# Side-chain replacements in a nanobody against a TonB family protein

The target is a TonB family protein from Ponticaulis sp., possibly just one domain of it: MRFERATGVPVRAPIVEYPHRALTRGIEGDCEVSFSIDAAGRPFGVSASCTDEIFARSSARAVEQTLFAAPVRNGVPVGQGNLVYPIQYRLED

Starting nanobody, numbered sequentially along the chain: QVQLVESGGGLVQAGGSLKVSCAASGRSISTYAMAWFRQAPGKEREFVSGIGRFGKTNYADSVKGRFTISRDNTKNTVSLQMDSLKPEDTAVYYCAAVDLPLFSEDNAGDYDYWGQGTQVTVSS

Predicted complex (target, then binder):
Amino acid sequence: MRFERATGVPVRAPIVEYPHRALTRGIEGDCEVSFSIDAAGRPFGVSASCTDEIFARSSARAVEQTLFAAPVRNGVPVGQGNLVYPIQYRLED
Amino acid sequence: QVQLVESGGGLVQAGGSLKVSCAASGRSISTYAMAWFRQAPGKEREFVSGIGRFGKTNYADSVKGRFTISRDNTKNTVSLQMDSLKPEDTAVYYCAAVDLPLFSEDNAGDYDYWGQGTQVTVSS
């Protein structure tokens, strides 16, 4: 049984900023960002689901500001829905 | 890598309920996004439900409000509670997993690990 992988890739890794309020309060967390991309690879419908709400806006913004390489079908770029990107927030020693 | 084994399928009357389970071995599922797909005879495999690494759930429109996906990382299992079953829910149900950062939740081709499937049959 064979399935074609259709997932686009980011042109560059999403740039994630640690929320200042979380950094100063020592809060760590995880997010999954759900979104779609159009045929130009631009994200839309971006929604973050996080272990702590403090990370939701930063995570959504990271994906919103990222350009993805749209999948190509029959030589033509097409949009793609139901994409998921995980973001982890960890404090270093 | 991870091996997935489904169980809990069977015959049930329309309007009834059934729970299917997916037991994982070889690796912890804590780093995997998990999903259920189903395939009826003569049809393409279709997305049913997914659950992210951190518990975010998603459902195909045809099952929303009737099916509930859950994961238990300590038991290394994923379950699908299916309520208000209809004959059109009849299919082989497959558990799937992916540990890549970017993937399309409803695209079977993006999932790298699959179980053998469990048959669910809903009679009138």

All structures and binding changes here are computed predictions, not measurements.

## CDR3, and K56 in CDR2

The first step is D110L in the binder's CDR3. D110 rests against the target's R5 and hydrogen-bonds through its backbone to R5, as well as to the backbone of target A6. The variant is predicted to underperform the parent, meaning the best design so far. It has no reliable binding pose, perhaps because leucine lacks the charge and hydrogen-bonding side chain that suit this spot beside an arginine.

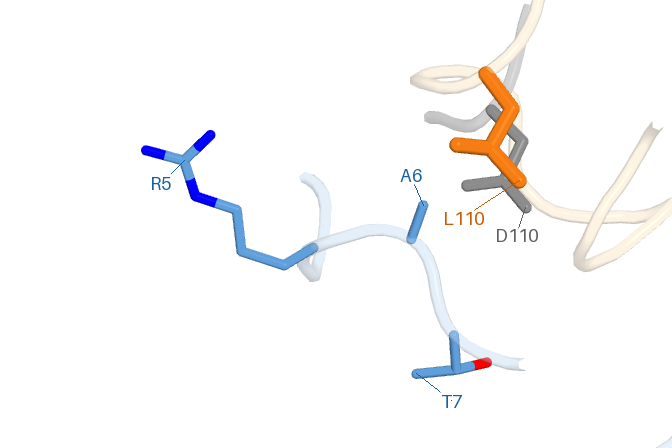
D110L beside target R5, A6 and T7, with the old side chain gray, the new one orange and target residues blue. In every panel, a dashed line is a polar contact in that particular model; the text follows the consensus of the predictions, so the two can differ.

In CDR2, K56 lies against the target's S49. When K56N is applied, binding should persist about unchanged. Asparagine keeps the same contact, which suggests that lysine's charge and length are dispensable. The parent is retained.

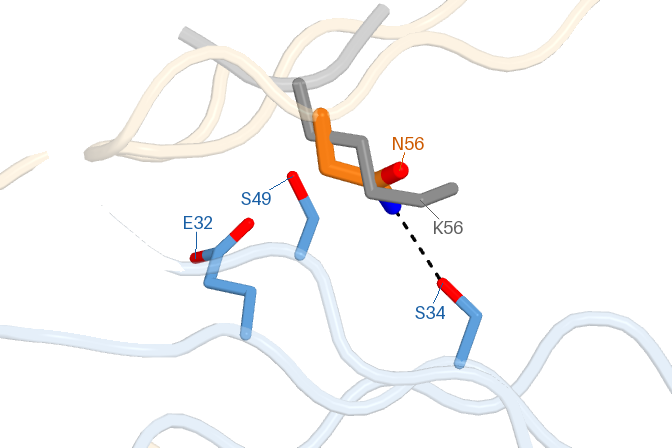
K56N with target E32, S34 and S49.

L102D changes a CDR3 leucine nestled among the target's G8, V9, F35, F68 and Y85. The calculations indicate that it disfavors complex formation. No convincing pose emerges, probably because burying a carboxylate in this hydrophobic pocket costs its water contacts and offers little in return.

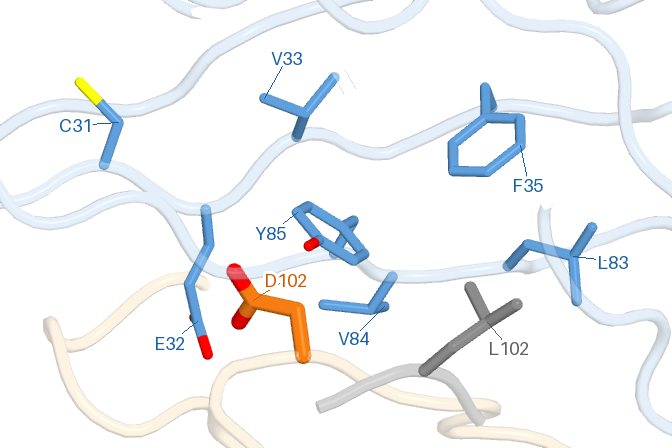
L102D laid onto the parent's pose, with target F35, L83, V84 and Y85 among the residues shown.

Next is F103N. The binder's F103 sits against the target's V84, and their backbones share a hydrogen bond. With asparagine introduced, predicted affinity falls, and the binder's placement becomes uncertain. Asparagine could make the same backbone bond, so the missing nonpolar surface is the likelier cause.

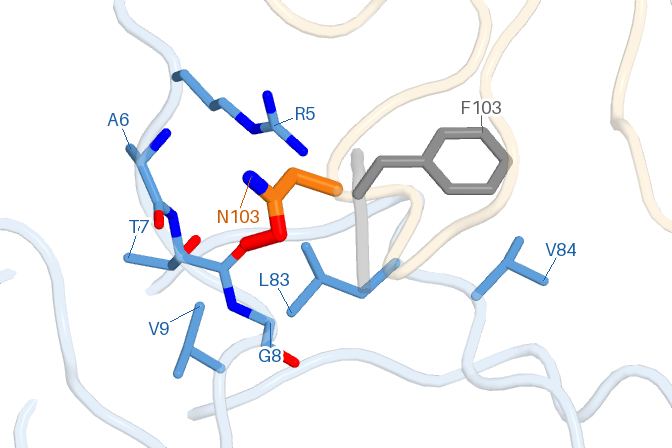
F103N near target L83, V84 and the stretch from R5 to V9.

F103W replaces the same ring over the target's V84. The predicted binding call is a gain, and this variant becomes the parent. W103 keeps the backbone bond and the V84 contact while reaching the target's E32 and P86, although binder P101 loses contact with P86. Taken with the asparagine result, this suggests that a broad aromatic side chain suits these target strands.

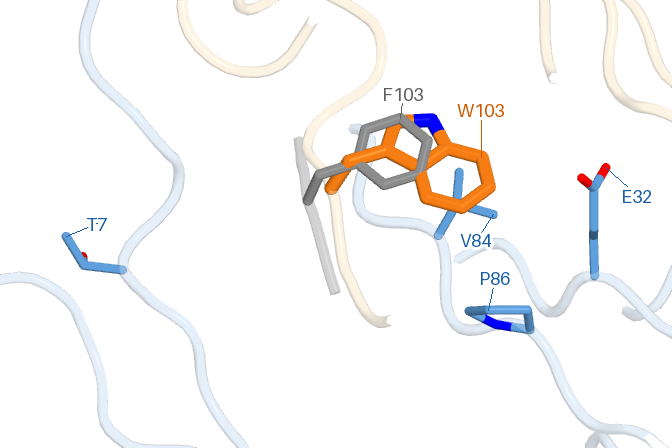
F103W with target T7, E32, V84 and P86.

S104E alters a binder serine that, in the new parent, only grazes the target's Q80, G81, N82 and L83. Judged against that parent, the variant's predicted hold is looser. E104 contacts target Q80 and N82 and hydrogen-bonds to Q80, while binder N58 loses a hydrogen bond to N82. The longer, charged side chain may fit poorly despite its added contacts.

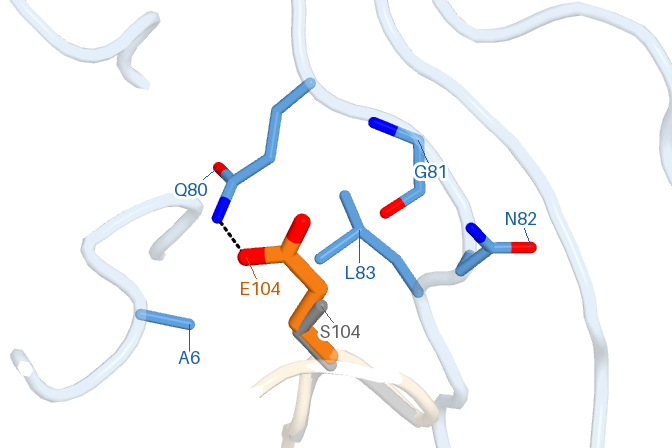
S104E beside target Q80, G81, N82 and L83.

L100Y enlarges a CDR3 residue that just brushes the target's R5 and P86. This binder is expected to underperform the parent. The tyrosine settles against R5, and binder L102 gains contact with target V9. Both look helpful, so the contacts do not explain the result.

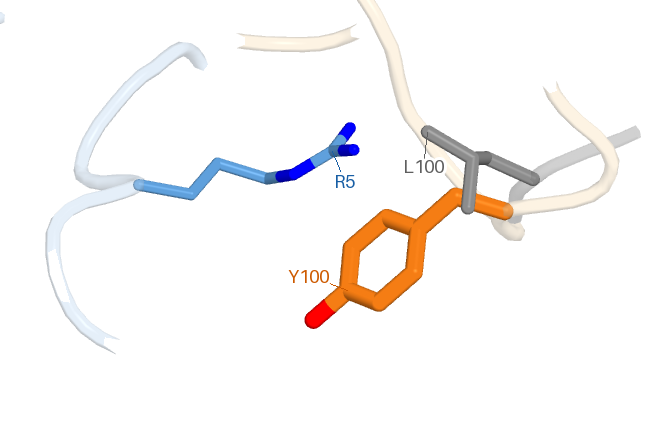
L100Y next to target R5.

## CDR2 on the target's strands, with L100 and D110

K56L changes the binder lysine that now touches both S34 and S49 of the target. When it is applied, binding should weaken. The model finds no dependable pose. Asparagine was tolerated in the earlier parent, so the position probably needs polarity beside these serines more than it needs charge.

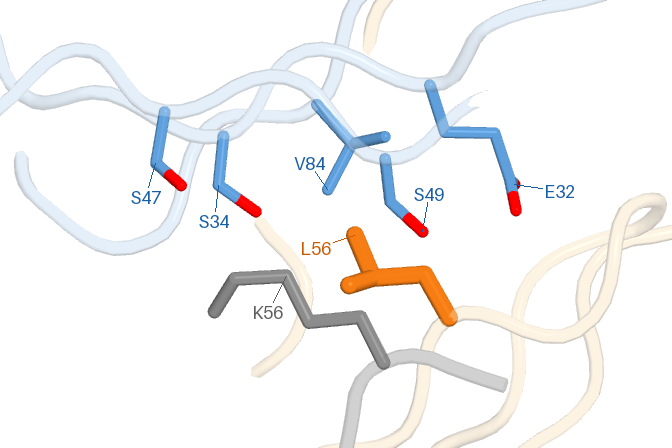
K56L with target E32, S34, S47, S49 and V84.

F54H/D110K alters both loops. Binder F54 covers the target's D30 to E32 and S49 to T51, while D110 leans on target R5. The calculations indicate that the pair strongly disfavors complex formation, and no pose can be trusted. Histidine makes a nonpolar contact more polar, and lysine puts a positive charge beside an arginine. Either or both could be responsible.

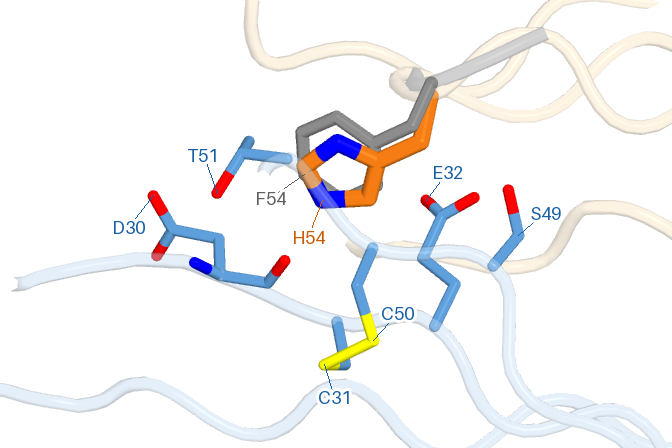
F54H laid onto the parent's pose, with target D30 to E32 and S49 to T51.

G52I/R53L changes neighbors in CDR2. G52 hardly reaches the target's E32, whereas R53 lies against it, forms a salt bridge with it and adds a backbone hydrogen bond. With both replacements introduced, predicted affinity falls sharply, and the complex has no well-defined arrangement. Leucine cannot keep the salt bridge, and isoleucine may crowd the loop, but their effects cannot be separated.

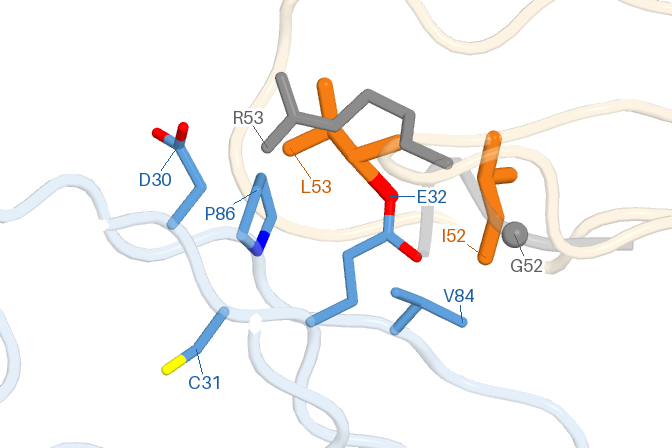
G52I/R53L with target D30, C31, E32, V84 and P86.

R53F replaces only the binder arginine that pairs with the target's E32. The computed binding call is a loss. F53 keeps the backbone bond and contacts target P86. Binder F54 leaves target T51 for P86, Q88 and a backbone bond to E32, and binder N58 loses its bond to target N82. The rearrangement apparently does not make up for the salt bridge.

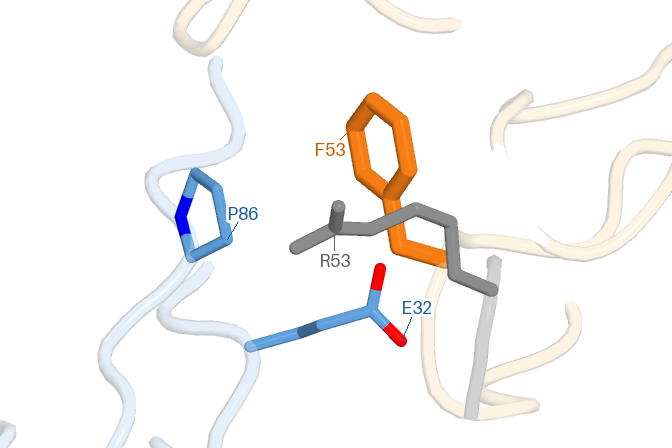
R53F with target E32 and P86, the old binder laid onto the new pose.

D110G removes the binder side chain resting on the target's R5. This variant's hold is predicted to be looser than the parent's, and its pose is unresolved. Glycine may make CDR3 more flexible, but a simpler reading is that aspartate itself matters, since glycine, leucine and lysine all give up its negative charge.

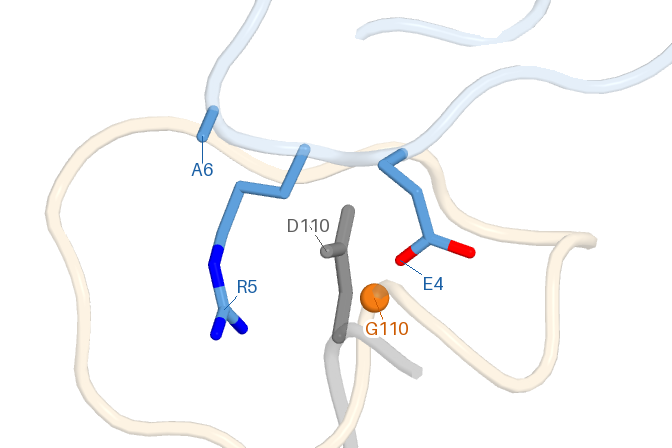
D110G beside target E4, R5 and A6.

G52R puts a long side chain where the binder's glycine scarcely meets the target's E32. The variant is predicted to underperform the parent. R52 contacts target E32 and V84 and hydrogen-bonds to S34. However, binder R53 loses its backbone bond to E32, F54 leaves target C31, and N58 loses its bond to target N82. Bulk here seems to displace the neighbors, which would also fit the variant containing isoleucine.

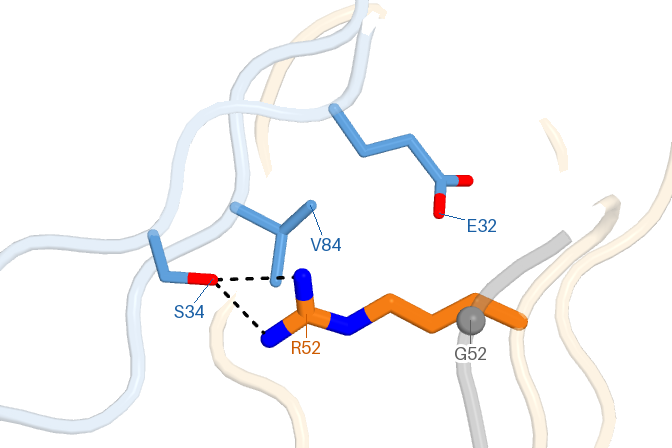
G52R with target E32, S34 and V84.

F54E/L100T replaces the binder ring covering the target's D30 to E32 and S49 to T51, along with the leucine that skims target R5 and P86. When both are applied, binding should weaken greatly. No credible pose remains. Glutamate may be repelled by the target's D30 and E32, though threonine's share of the loss is unknown.

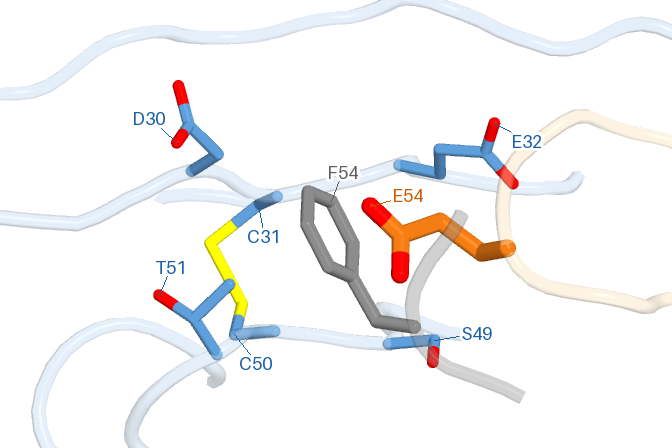
F54E with target D30 to E32 and S49 to T51.

## CDR3 from position 102 to 106, with F54

E105R reverses a charge in CDR3. E105 touches the target's N82 and V84, and its backbone hydrogen-bonds to that of N82. The calculations indicate that the replacement favors complex formation, so it joins W103 in the parent. R105 keeps the backbone bond and V84 contact and adds a hydrogen bond to target S34, probably thanks to its longer reach. Binder N58 loses its bond to N82 here too, so that loss alone is unlikely to explain the earlier setbacks.

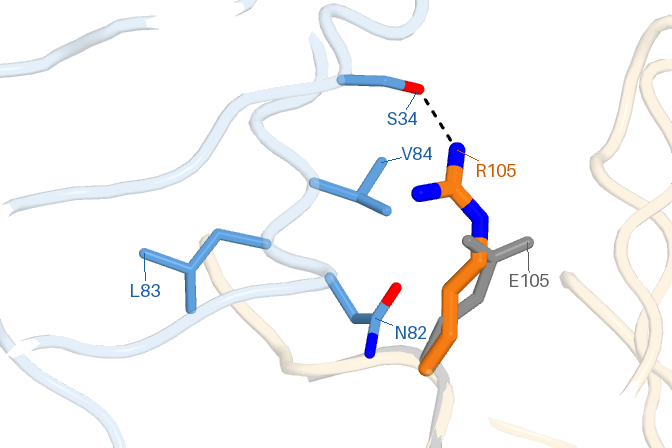
E105R with target S34, N82, L83 and V84.

In the parent for F54I/D106T, binder F54 lies on the target's D30, C31, E32 and T51, and D106 touches and hydrogen-bonds to target N82. With the pair introduced, predicted affinity rises, and both replacements are carried forward. I54 sits on target S49, C50 and T51, and T106 preserves the N82 interactions. Binder R53 packs less against E32. A compact hydrophobe may suit this strand, but neither replacement is tested alone, so the credit belongs to the pair.

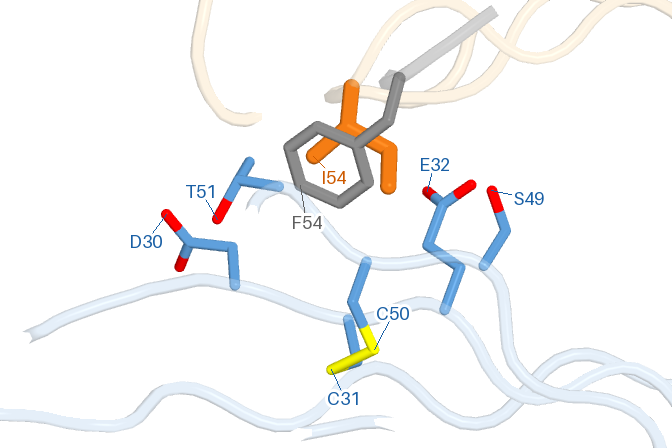
F54I with target D30 to E32 and S49 to T51.

L102F enlarges the binder leucine now enclosed by the target's T7, V9, F35, F68 and Y85. The predicted binding call is a large loss. F102 keeps F68 and Y85 and reaches target P10, but gives up T7, V9 and F35. Binder S104 also loses its hydrogen bond to the backbone of target G81. Considering the aspartate result as well, the pocket seems to need both nonpolar character and leucine's size and shape.

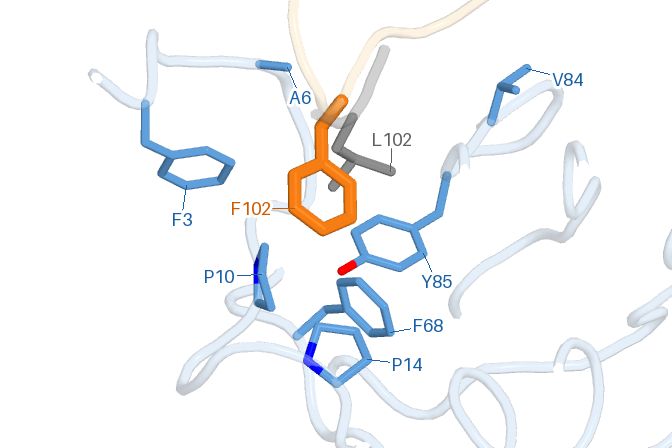
L102F with target residues including P10, F68, V84 and Y85.

S104N replaces the binder serine that hydrogen-bonds to the backbone of the target's G81. Judged against the parent, its predicted hold is far looser, and no reliable pose is found. Asparagine can make hydrogen bonds too, but like glutamate it is larger than serine, which points to limited room here.

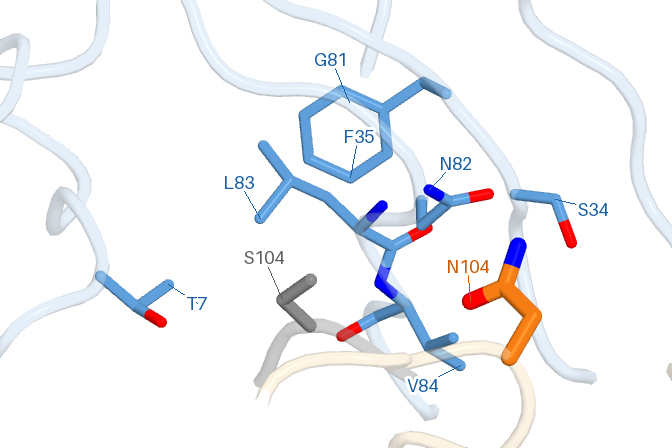
S104N laid onto the parent's pose, with target G81, N82, L83 and V84 among the residues shown.

## The interface as a whole

The best design carries F54I/F103W/E105R/D106T. It is predicted to bind far better than the starting nanobody, with moderate confidence in the modelled interface.

Final sequence: QVQLVESGGGLVQAGGSLKVSCAASGRSISTYAMAWFRQAPGKEREFVSGIGRIGKTNYADSVKGRFTISRDNTKNTVSLQMDSLKPEDTAVYYCAAVDLPLWSRTNAGDYDYWGQGTQVTVSS

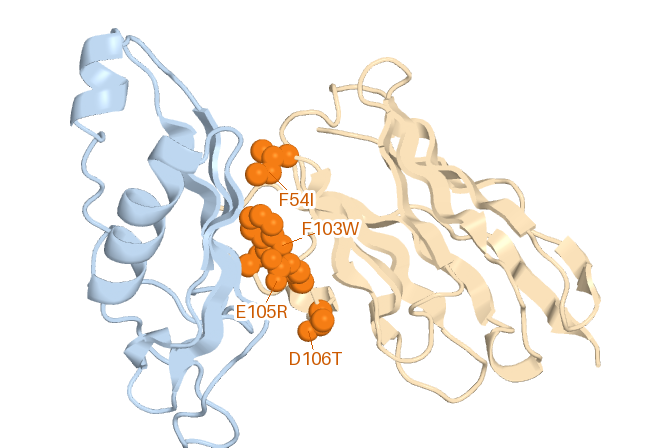
The final complex, with the target pale blue, the binder pale orange and side chains that differ from the start as orange spheres.

The predictions favor a CDR3 that runs along the target's G81 to P86, with backbone hydrogen bonds from binder 103 to target V84 and from binder 105 to target N82. Around those bonds, they favor leucine at 102 in the pocket lined by target F35, F68 and Y85, a large aromatic at 103 over V84 and P86, a small serine at 104 beside G81, and arginine at 105 reaching S34. Threonine at 106 keeps the hydrogen bond to N82. Aspartate is preferred at 110, although its modelled partner shifts from target R5 and A6 to T7 in the final design.

In CDR2, the predictions favor glycine at 52, arginine at 53 paired with target E32, a nonpolar residue at 54 against target S49 to T51, and a polar one at 56. The support for I54 and T106 applies only to the two together.

In the binder, the calculations argue against a carboxylate or an aromatic ring at 102, a small polar residue at 103, added bulk at 52, 100 or 104, leucine at 56, and giving up R53 or D110. Several variants add contacts and still lose predicted affinity, so a new contact is worth judging by what it displaces.